# A minibinder against an SCP2 domain: strand edge and helical face

A methionine sits on one of the target's helices, with a histidine and several leucines nearby. The target is an SCP2 domain-containing protein from Hyphomicrobiales, and the binder has 83 residues. All structures and binding effects here are model predictions, which experiments might not bear out.

Target sequence: MTPSPDATDDAVTRAFAGLPALLDEAPRLVARGRLLDCDCLIGPMARPFHAAIRAGRIVELAPSPVLMRSWRFSYRATPQAWSAYWQAEPKPGWHDLLALTKRGEAVLEGDLHPFMAHLQYFKDLLALPRQHFAAAVS

Starting binder: GFNLYLGPKNEDGTPKTEEELEKDFNILIEMFKEYIKEQRKSGELDEEEIKKEGFKKFKSLMSLFSDDLTEEEVRDIFEEVIQ

Predicted structure:
Amino acid sequence: MTPSPDATDDAVTRAFAGLPALLDEAPRLVARGRLLDCDCLIGPMARPFHAAIRAGRIVELAPSPVLMRSWRFSYRATPQAWSAYWQAEPKPGWHDLLALTKRGEAVLEGDLHPFMAHLQYFKDLLALPRQHFAAAVS
Amino acid sequence: GFNLYLGPKNEDGTPKTEEELEKDFNILIEMFKEYIKEQRKSGELDEEEIKKEGFKKFKSLMSLFSDDLTEEEVRDIFEEVIQ
Repeated sequence: MTPSPDATDDAVTRAFAGLPALLDEAPRLVARGRLLDCDCLIGPMARPFHAAIRAGRIVELAPSPVLMRSWRFSYRATPQAWSAYWQAEPKPGWHDLLALTKRGEAVLEGDLHPFMAHLQYFKDLLALPRQHFAAAVS
Repeated sequence: GFNLYLGPKNEDGTPKTEEELEKDFNILIEMFKEYIKEQRKSGELDEEEIKKEGFKKFKSLMSLFSDDLTEEEVRDIFEEVIQ
């Protein structure tokens, strides 16, 4: 059974909303980002979240609309791409943030220095929902 | 600073030309060079560690533009870029 586009968007939005709690339970990942202070947009293409990251923790995650908030970079992808990315064994081309971008399923935008400097941190952070996403959708 | 919009399409949804993709590549390479310069200046890692971690990042970034390069080819480009 294939979920409707609206159900996929809702599941992806819920996964992002839970991201700070997942990160707080990952102390080794938080430690990897101990020198990272960055505001960024992350999430679904049309309705991203604004994440305030301080010392590797998400101290605030605000849903769209994110008016009057500044950010350094944005990584946004279609809900379908997030769903594919968070499968337990993602298919080649859907398994990596930069592969999603090359496919045109994601957009990486802005001042990319913090993203580049902390690349593995962001890859690990944005993969955290993979732990539970497939079970939650089924 | 640099303001990139990376991906195969422009913000209006039209496909990027080869010239536009080359421009994105060149800007990203300059950002990467600045990152390496900052790492060398900081003194937190030695040159061998900087190159090891830098190559992992560079290989990931290169995947934005090409699937056809071997690891050896990517390493050759990396070494040239960070001279």

That methionine is Met116. Two binder helices cover it, while the binder's N-terminal loop pairs with a target strand edge. Residues named here up to 67 belong to the binder, and those from 76 upward to the target. Each mutant is compared with the parent, the best design so far.

## The N-terminal loop

F2N replaces a phenylalanine that only grazes the target's Gly110 and Asp111. Incorporating it is predicted to leave affinity about the same, so the parent stays. Asn2 still brushes Gly110, and Glu34 takes over Glu38's hydrogen bond to His113. The ring probably contributes little.

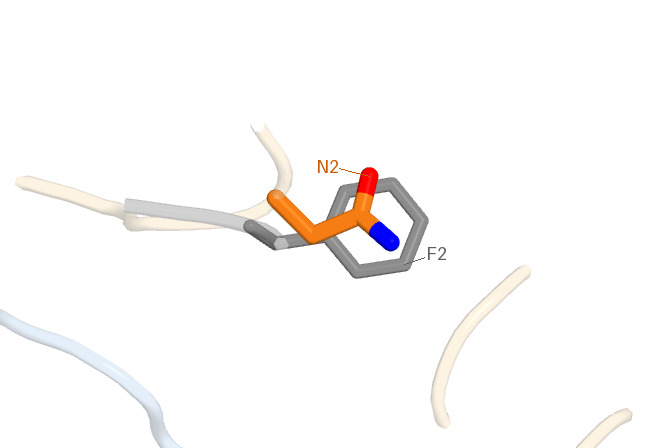
F2N, with no target residue near enough to draw; close-ups show old side chains in gray, new ones in orange and target residues in blue. Here and below, any dashes link polar atoms that lie close in one sampled model; a bond that most other predictions lack is treated as absent in the text.

Y5R changes a tyrosine lying against the target's Val107 and Glu109. Swapped into the parent, it boosts predicted binding and is carried forward. Arg5 keeps both contacts and forms a salt bridge with Glu109, while the binder's Glu11 no longer sits near that acid. Better charge matching plausibly outweighs having Arg76 nearby.

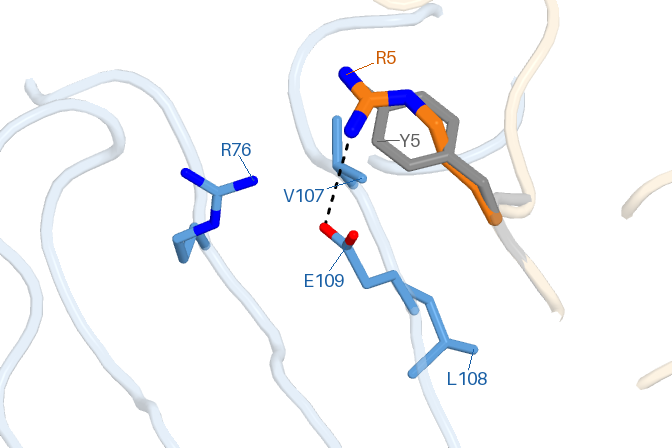
Y5R beside Arg76, Val107, Leu108 and Glu109.

## The second helix and the patch around Met116

S60E+L64M alters two residues of the second helix: Ser60 hydrogen-bonds to the target's Lys123, and Leu64 rests on Leu98 and Thr101. The computed result is tighter binding, making this the parent. Glu60 forms a salt bridge with Lys123 and packs against Leu119, despite nearby Asp96. Met64 keeps the leucine's contacts, and Arg5's bridge drops out. The new charge pair may explain the gain, but neither mutation is tested alone.

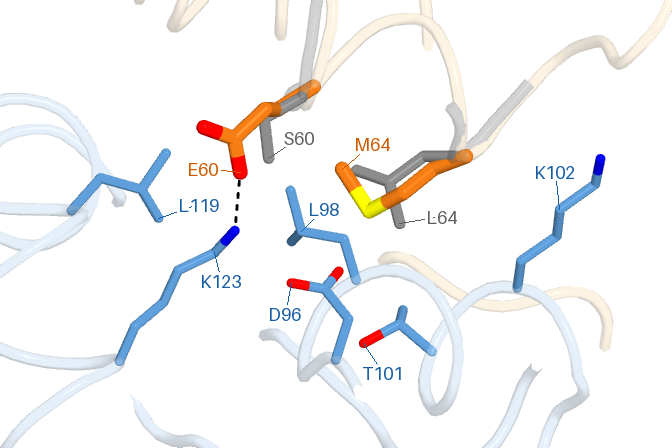
S60E+L64M with Asp96, Leu98, Thr101, Lys102, Leu119 and Lys123.

L6M+F32Y+Y35M changes Leu6, which pairs backbones with Leu108 and packs on it and Leu112, and two first-helix aromatics touching Met116 and Ala117 respectively. The complex is expected to be about as stable, and the parent stays. Met6 keeps the pairing but loses Leu112, Tyr32 stays on Met116, and Met35 reaches Met116 as Met31 leaves it. These positions seem to tolerate similarly bulky, largely nonpolar replacements.

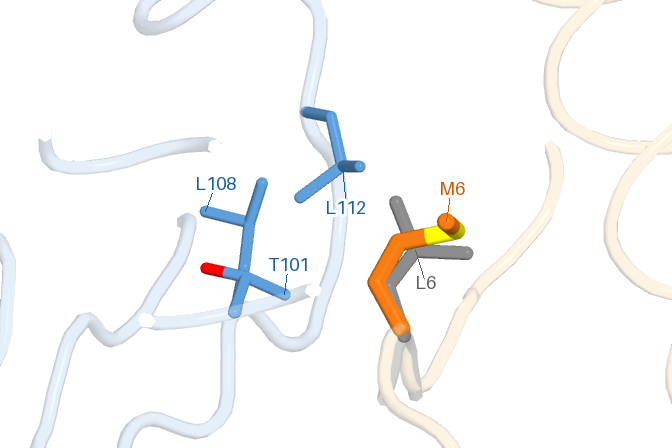
L6M near Thr101, Leu108 and Leu112.

E60I removes the glutamate that bridges to Lys123 and touches Leu119. Incorporating it should, by prediction, reduce affinity sharply, so Glu60 stays. Ile60 touches Leu98 instead, and Arg5's bridge returns. Extra nonpolar contact apparently cannot make up for leaving the lysine without its partner.

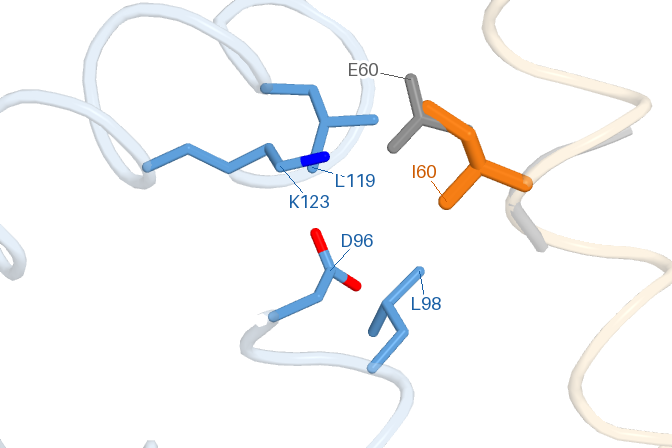
E60I with Asp96, Leu98, Leu119 and Lys123.

L6E+L61E replaces the leucines that touch Leu108 and Leu112, and Met116, respectively. In the parent, this change severely impairs modelled binding and is dropped. No reliable bound arrangement emerges. Burying carboxylates against nonpolar side chains is costly and a likely cause, though the blame cannot be divided.

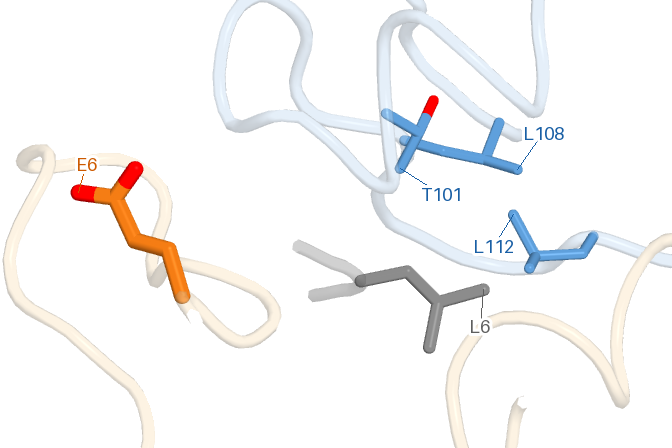
L6E overlaid on the parent's pose, near Thr101, Leu108 and Leu112.

F32W+K57Y+E60Q changes Phe32 on Met116, Glu60 at Lys123, and Lys57, which hydrogen-bonds to the backbone of Met116 and Ala117. Computed binding is far weaker, and the parent stands. Trp32 still touches Met116, Tyr57 trades the backbone bonds for contact with Leu119, and Gln60 offers Lys123 only a neutral hydrogen bond. Losing two charged interactions may be responsible, although the larger ring could contribute.

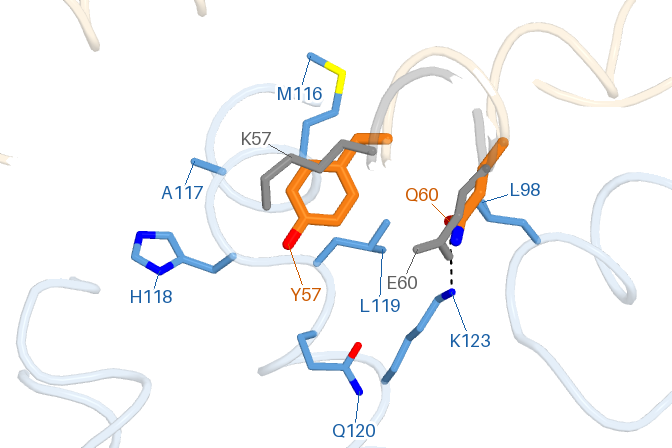
K57Y and E60Q near Leu98, Met116, Ala117, Leu119 and Lys123.

## The strand edge and its neighbors

R5N+E44D shortens Arg5, which lies on Val107 and Glu109, and Glu44, a loop residue with no lasting target contact. The pair is expected to weaken the complex greatly and is discarded. Asn5 merely skims the strand, Asp44 makes no lasting contact either, and Glu11 again approaches Glu109. Lost reach and charge at position 5 are the likelier explanation.

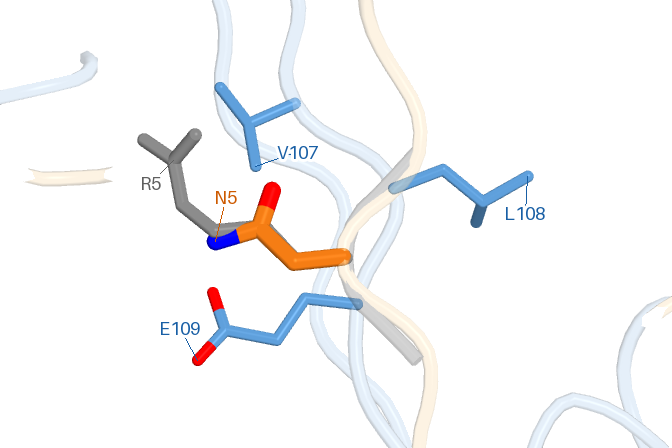
R5N beside Val107, Leu108 and Glu109.

L4W+L61I alters Leu61 on Met116, and Leu4, which pairs backbones with Gly110 and rests on Leu112. Incorporating both cuts predicted affinity steeply, so neither is kept. The model finds no dependable placement. Tryptophan may be too large here, or the branched isoleucine may fit its helix poorly.

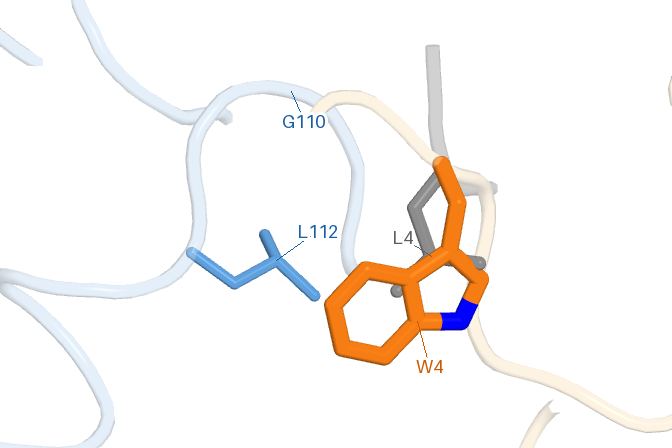
L4W beside Gly110 and Leu112.

L6M+E38Q+L61I changes Leu6 at the strand edge, Leu61 on Met116, and first-helix Glu38, which hydrogen-bonds to His113. Swapped in together, they badly impair predicted binding, and the parent remains. Met6 and Ile61 keep their predecessors' contacts, while Gln38 leaves His113 and Met64 loses Thr101. Since Met6 was tolerated earlier, suspicion falls on the other two, but the contacts do not settle the cause.

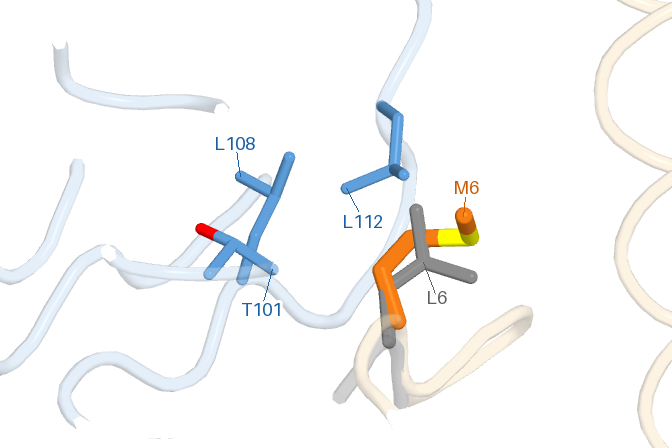
L6M with Thr101, Leu108 and Leu112.

## The helical face and flanking loops

E38I+E60L+M64R replaces the binder's partners for His113, for Lys123, and for Leu98 and Thr101. The computation gives much weaker binding, so the mutant is set aside. No trustworthy pose remains to inspect. Removing Lys123's counter-charge while putting an arginine on a largely nonpolar patch plausibly combines two mismatches.

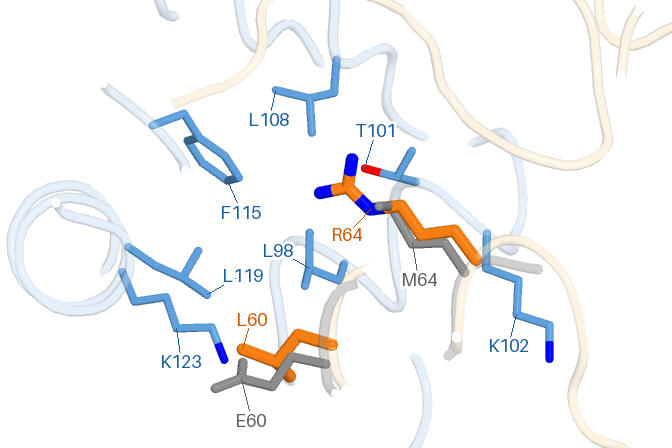
E60L and M64R overlaid on the parent's pose, near Leu98, Thr101, Lys102 and Lys123.

M31F+K57Y changes Met31, which lies on Leu112 and Met116, and the backbone-binding Lys57. Expect a much weaker complex, so the parent is retained. Phe31 adds contact with His113, which loses its bond to Glu38, and Tyr57 again settles on Leu119. Both Tyr57 mutants give up the backbone bonds, suggesting that these matter, though neither isolates the effect.

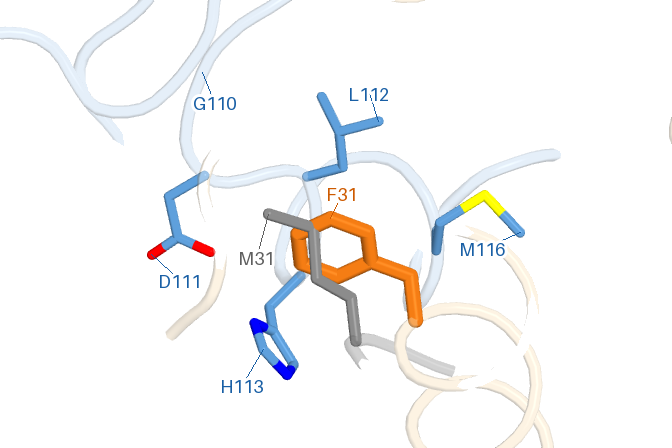
M31F with Gly110, Asp111, Leu112, His113 and Met116.

L4Q+E38Q puts amides in place of Leu4, on Leu112, and Glu38, on His113. Incorporating them is predicted to reduce affinity greatly, and they are dropped. The binder has no well-defined placement. Glutamine may cover Leu112 poorly, but Gln38 also appeared in an earlier weak mutant.

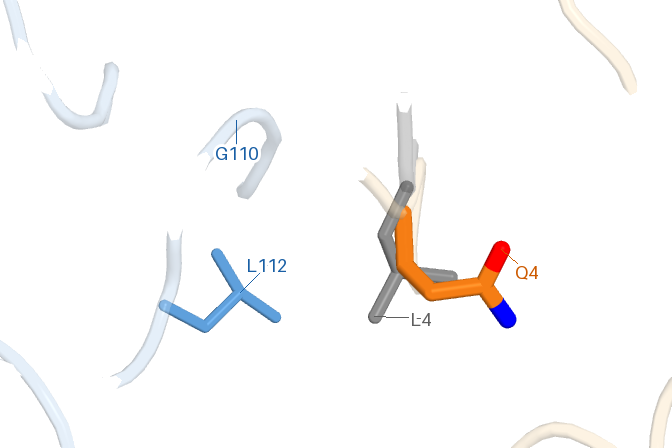
L4Q beside Gly110 and Leu112.

G7S+L28F+L45K changes three peripheral residues: Gly7 brushes Thr101, first-helix Leu28 brushes Leu112 and Met116, and loop residue Leu45 has no lasting target contact. Introduced into the parent, they improve modelled binding, and all three are carried forward. Ser7 grazes Ala106 and Val107, Phe28 grazes Met116, and Lys45 stays clear. Leu61 now also reaches Leu98 and Leu119, while Leu6 loses Leu112. The mutated residues' contacts do not explain the gain, which may come from indirect repacking.

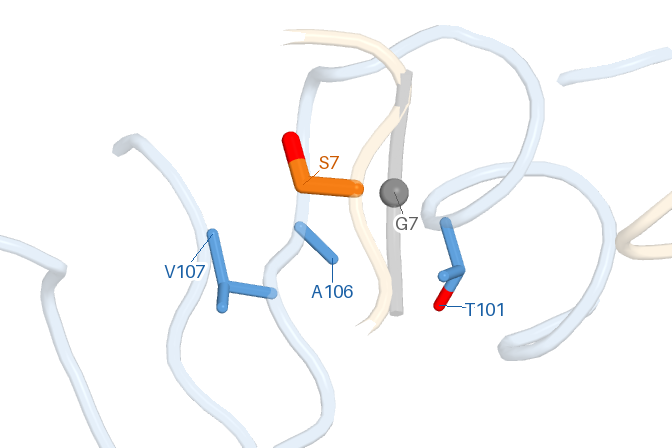
G7S near Thr101, Ala106 and Val107.

S7Y+M64N enlarges the lightly touching Ser7 and shortens Met64, which now rests on Leu98, Thr101 and Leu108. Computed binding is far weaker, leaving the parent in place. No convincing pose is found. Asparagine probably fills the nonpolar patch poorly, and tyrosine could crowd the strand.

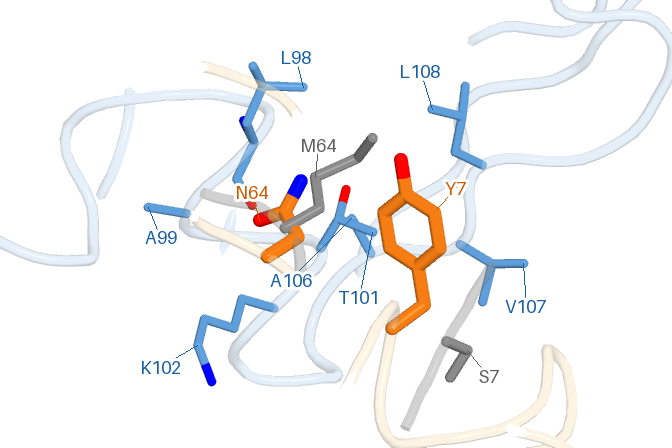
S7Y+M64N overlaid on the parent's pose, near Leu98, Thr101, Val107 and Leu108.

E60L+D67H replaces Glu60, the partner of Lys123, and loop residue Asp67, which lies against Lys102. This pair is expected to weaken the complex considerably and is not kept. Leu60 still touches Leu119 and His67 still touches Lys102, but the salt bridge is gone. As with E60I, packing seems a poor substitute for charge, although His67 may share the blame.

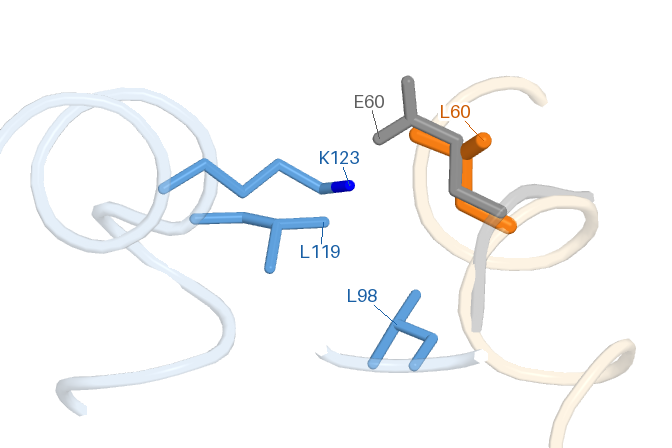
E60L with Leu98, Leu119 and Lys123.

Y35F+K57A+M64K changes Tyr35 on His113 and Ala117, Lys57 on the Met116 backbone, and Met64 on its leucine-rich patch. Incorporating them lowers predicted affinity sharply, so the parent stays. Phe35 keeps its contacts and adds Met116, but Ala57 cannot make the lysine's hydrogen bond. Lys64 leaves both leucines and lies against Lys102, a like charge. Those two changes are the more plausible causes.

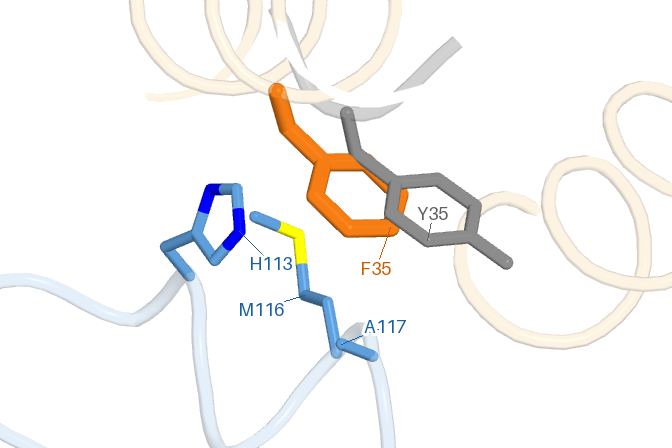
Y35F beside His113, Met116 and Ala117.

E38H replaces a glutamate that by now barely reaches His113. Swapped into the parent, it leaves predicted binding essentially unaltered and is not adopted. His38 packs against His113 with no evident benefit, suggesting that this parent does not depend on an acid there.

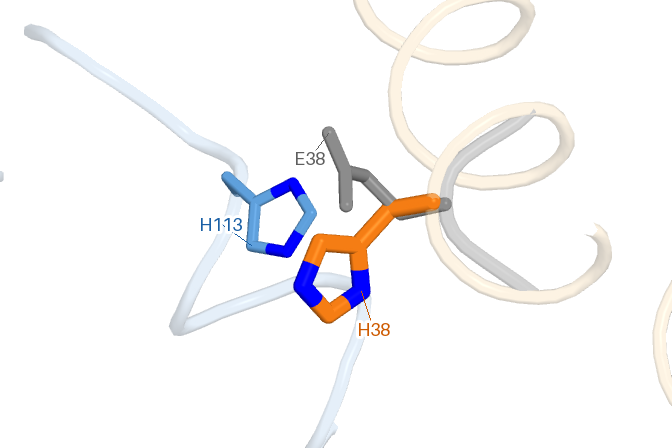
E38H beside His113.

## What the target asks of a binder

The best design carries Y5R+G7S+L28F+L45K+S60E+L64M. It is predicted to bind far better than the starting binder, with a confidently modelled interface.

Final binder: GFNLRLSPKNEDGTPKTEEELEKDFNIFIEMFKEYIKEQRKSGEKDEEEIKKEGFKKFKELMSMFSDDLTEEEVRDIFEEVIQ

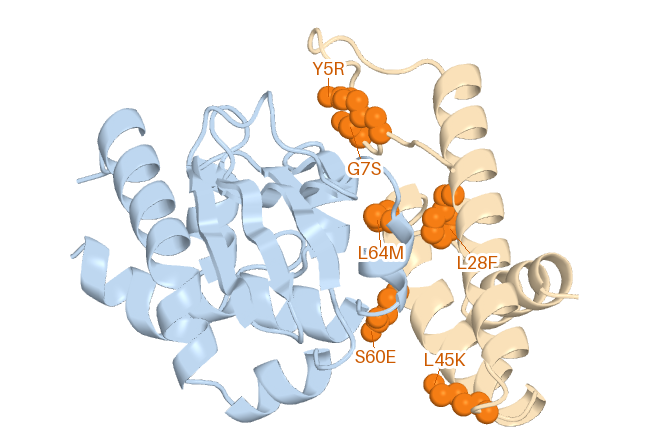
The final complex, with the target pale blue, the binder pale orange and side chains that differ from the start as orange spheres.

At the strand edge, the predictions favor backbone pairing from binder positions 4 and 6 to the target's Gly110 and Leu108, with leucine at 4 and leucine or methionine at 6. Between them, arginine suits position 5, lying across Val107 and Glu109.

On the helical face, they favor nonpolar or aromatic side chains at 31, 32 and 35, leucine at 61 and methionine at 64, together covering Leu98, Leu108, Leu112, Met116 and Leu119. Beside these, Glu60 pairs with Lys123, and Lys57 bonds to the Met116 backbone. Position 2 looks permissive, as does 38 for histidine.

The clearest thing to avoid is losing the acid at 60. On evidence from combined mutations, the predictions also disfavor replacing Lys57, shortening Arg5, putting tryptophan at 4 or isoleucine at 61, and placing polar or charged side chains at 4, 6, 61 or 64.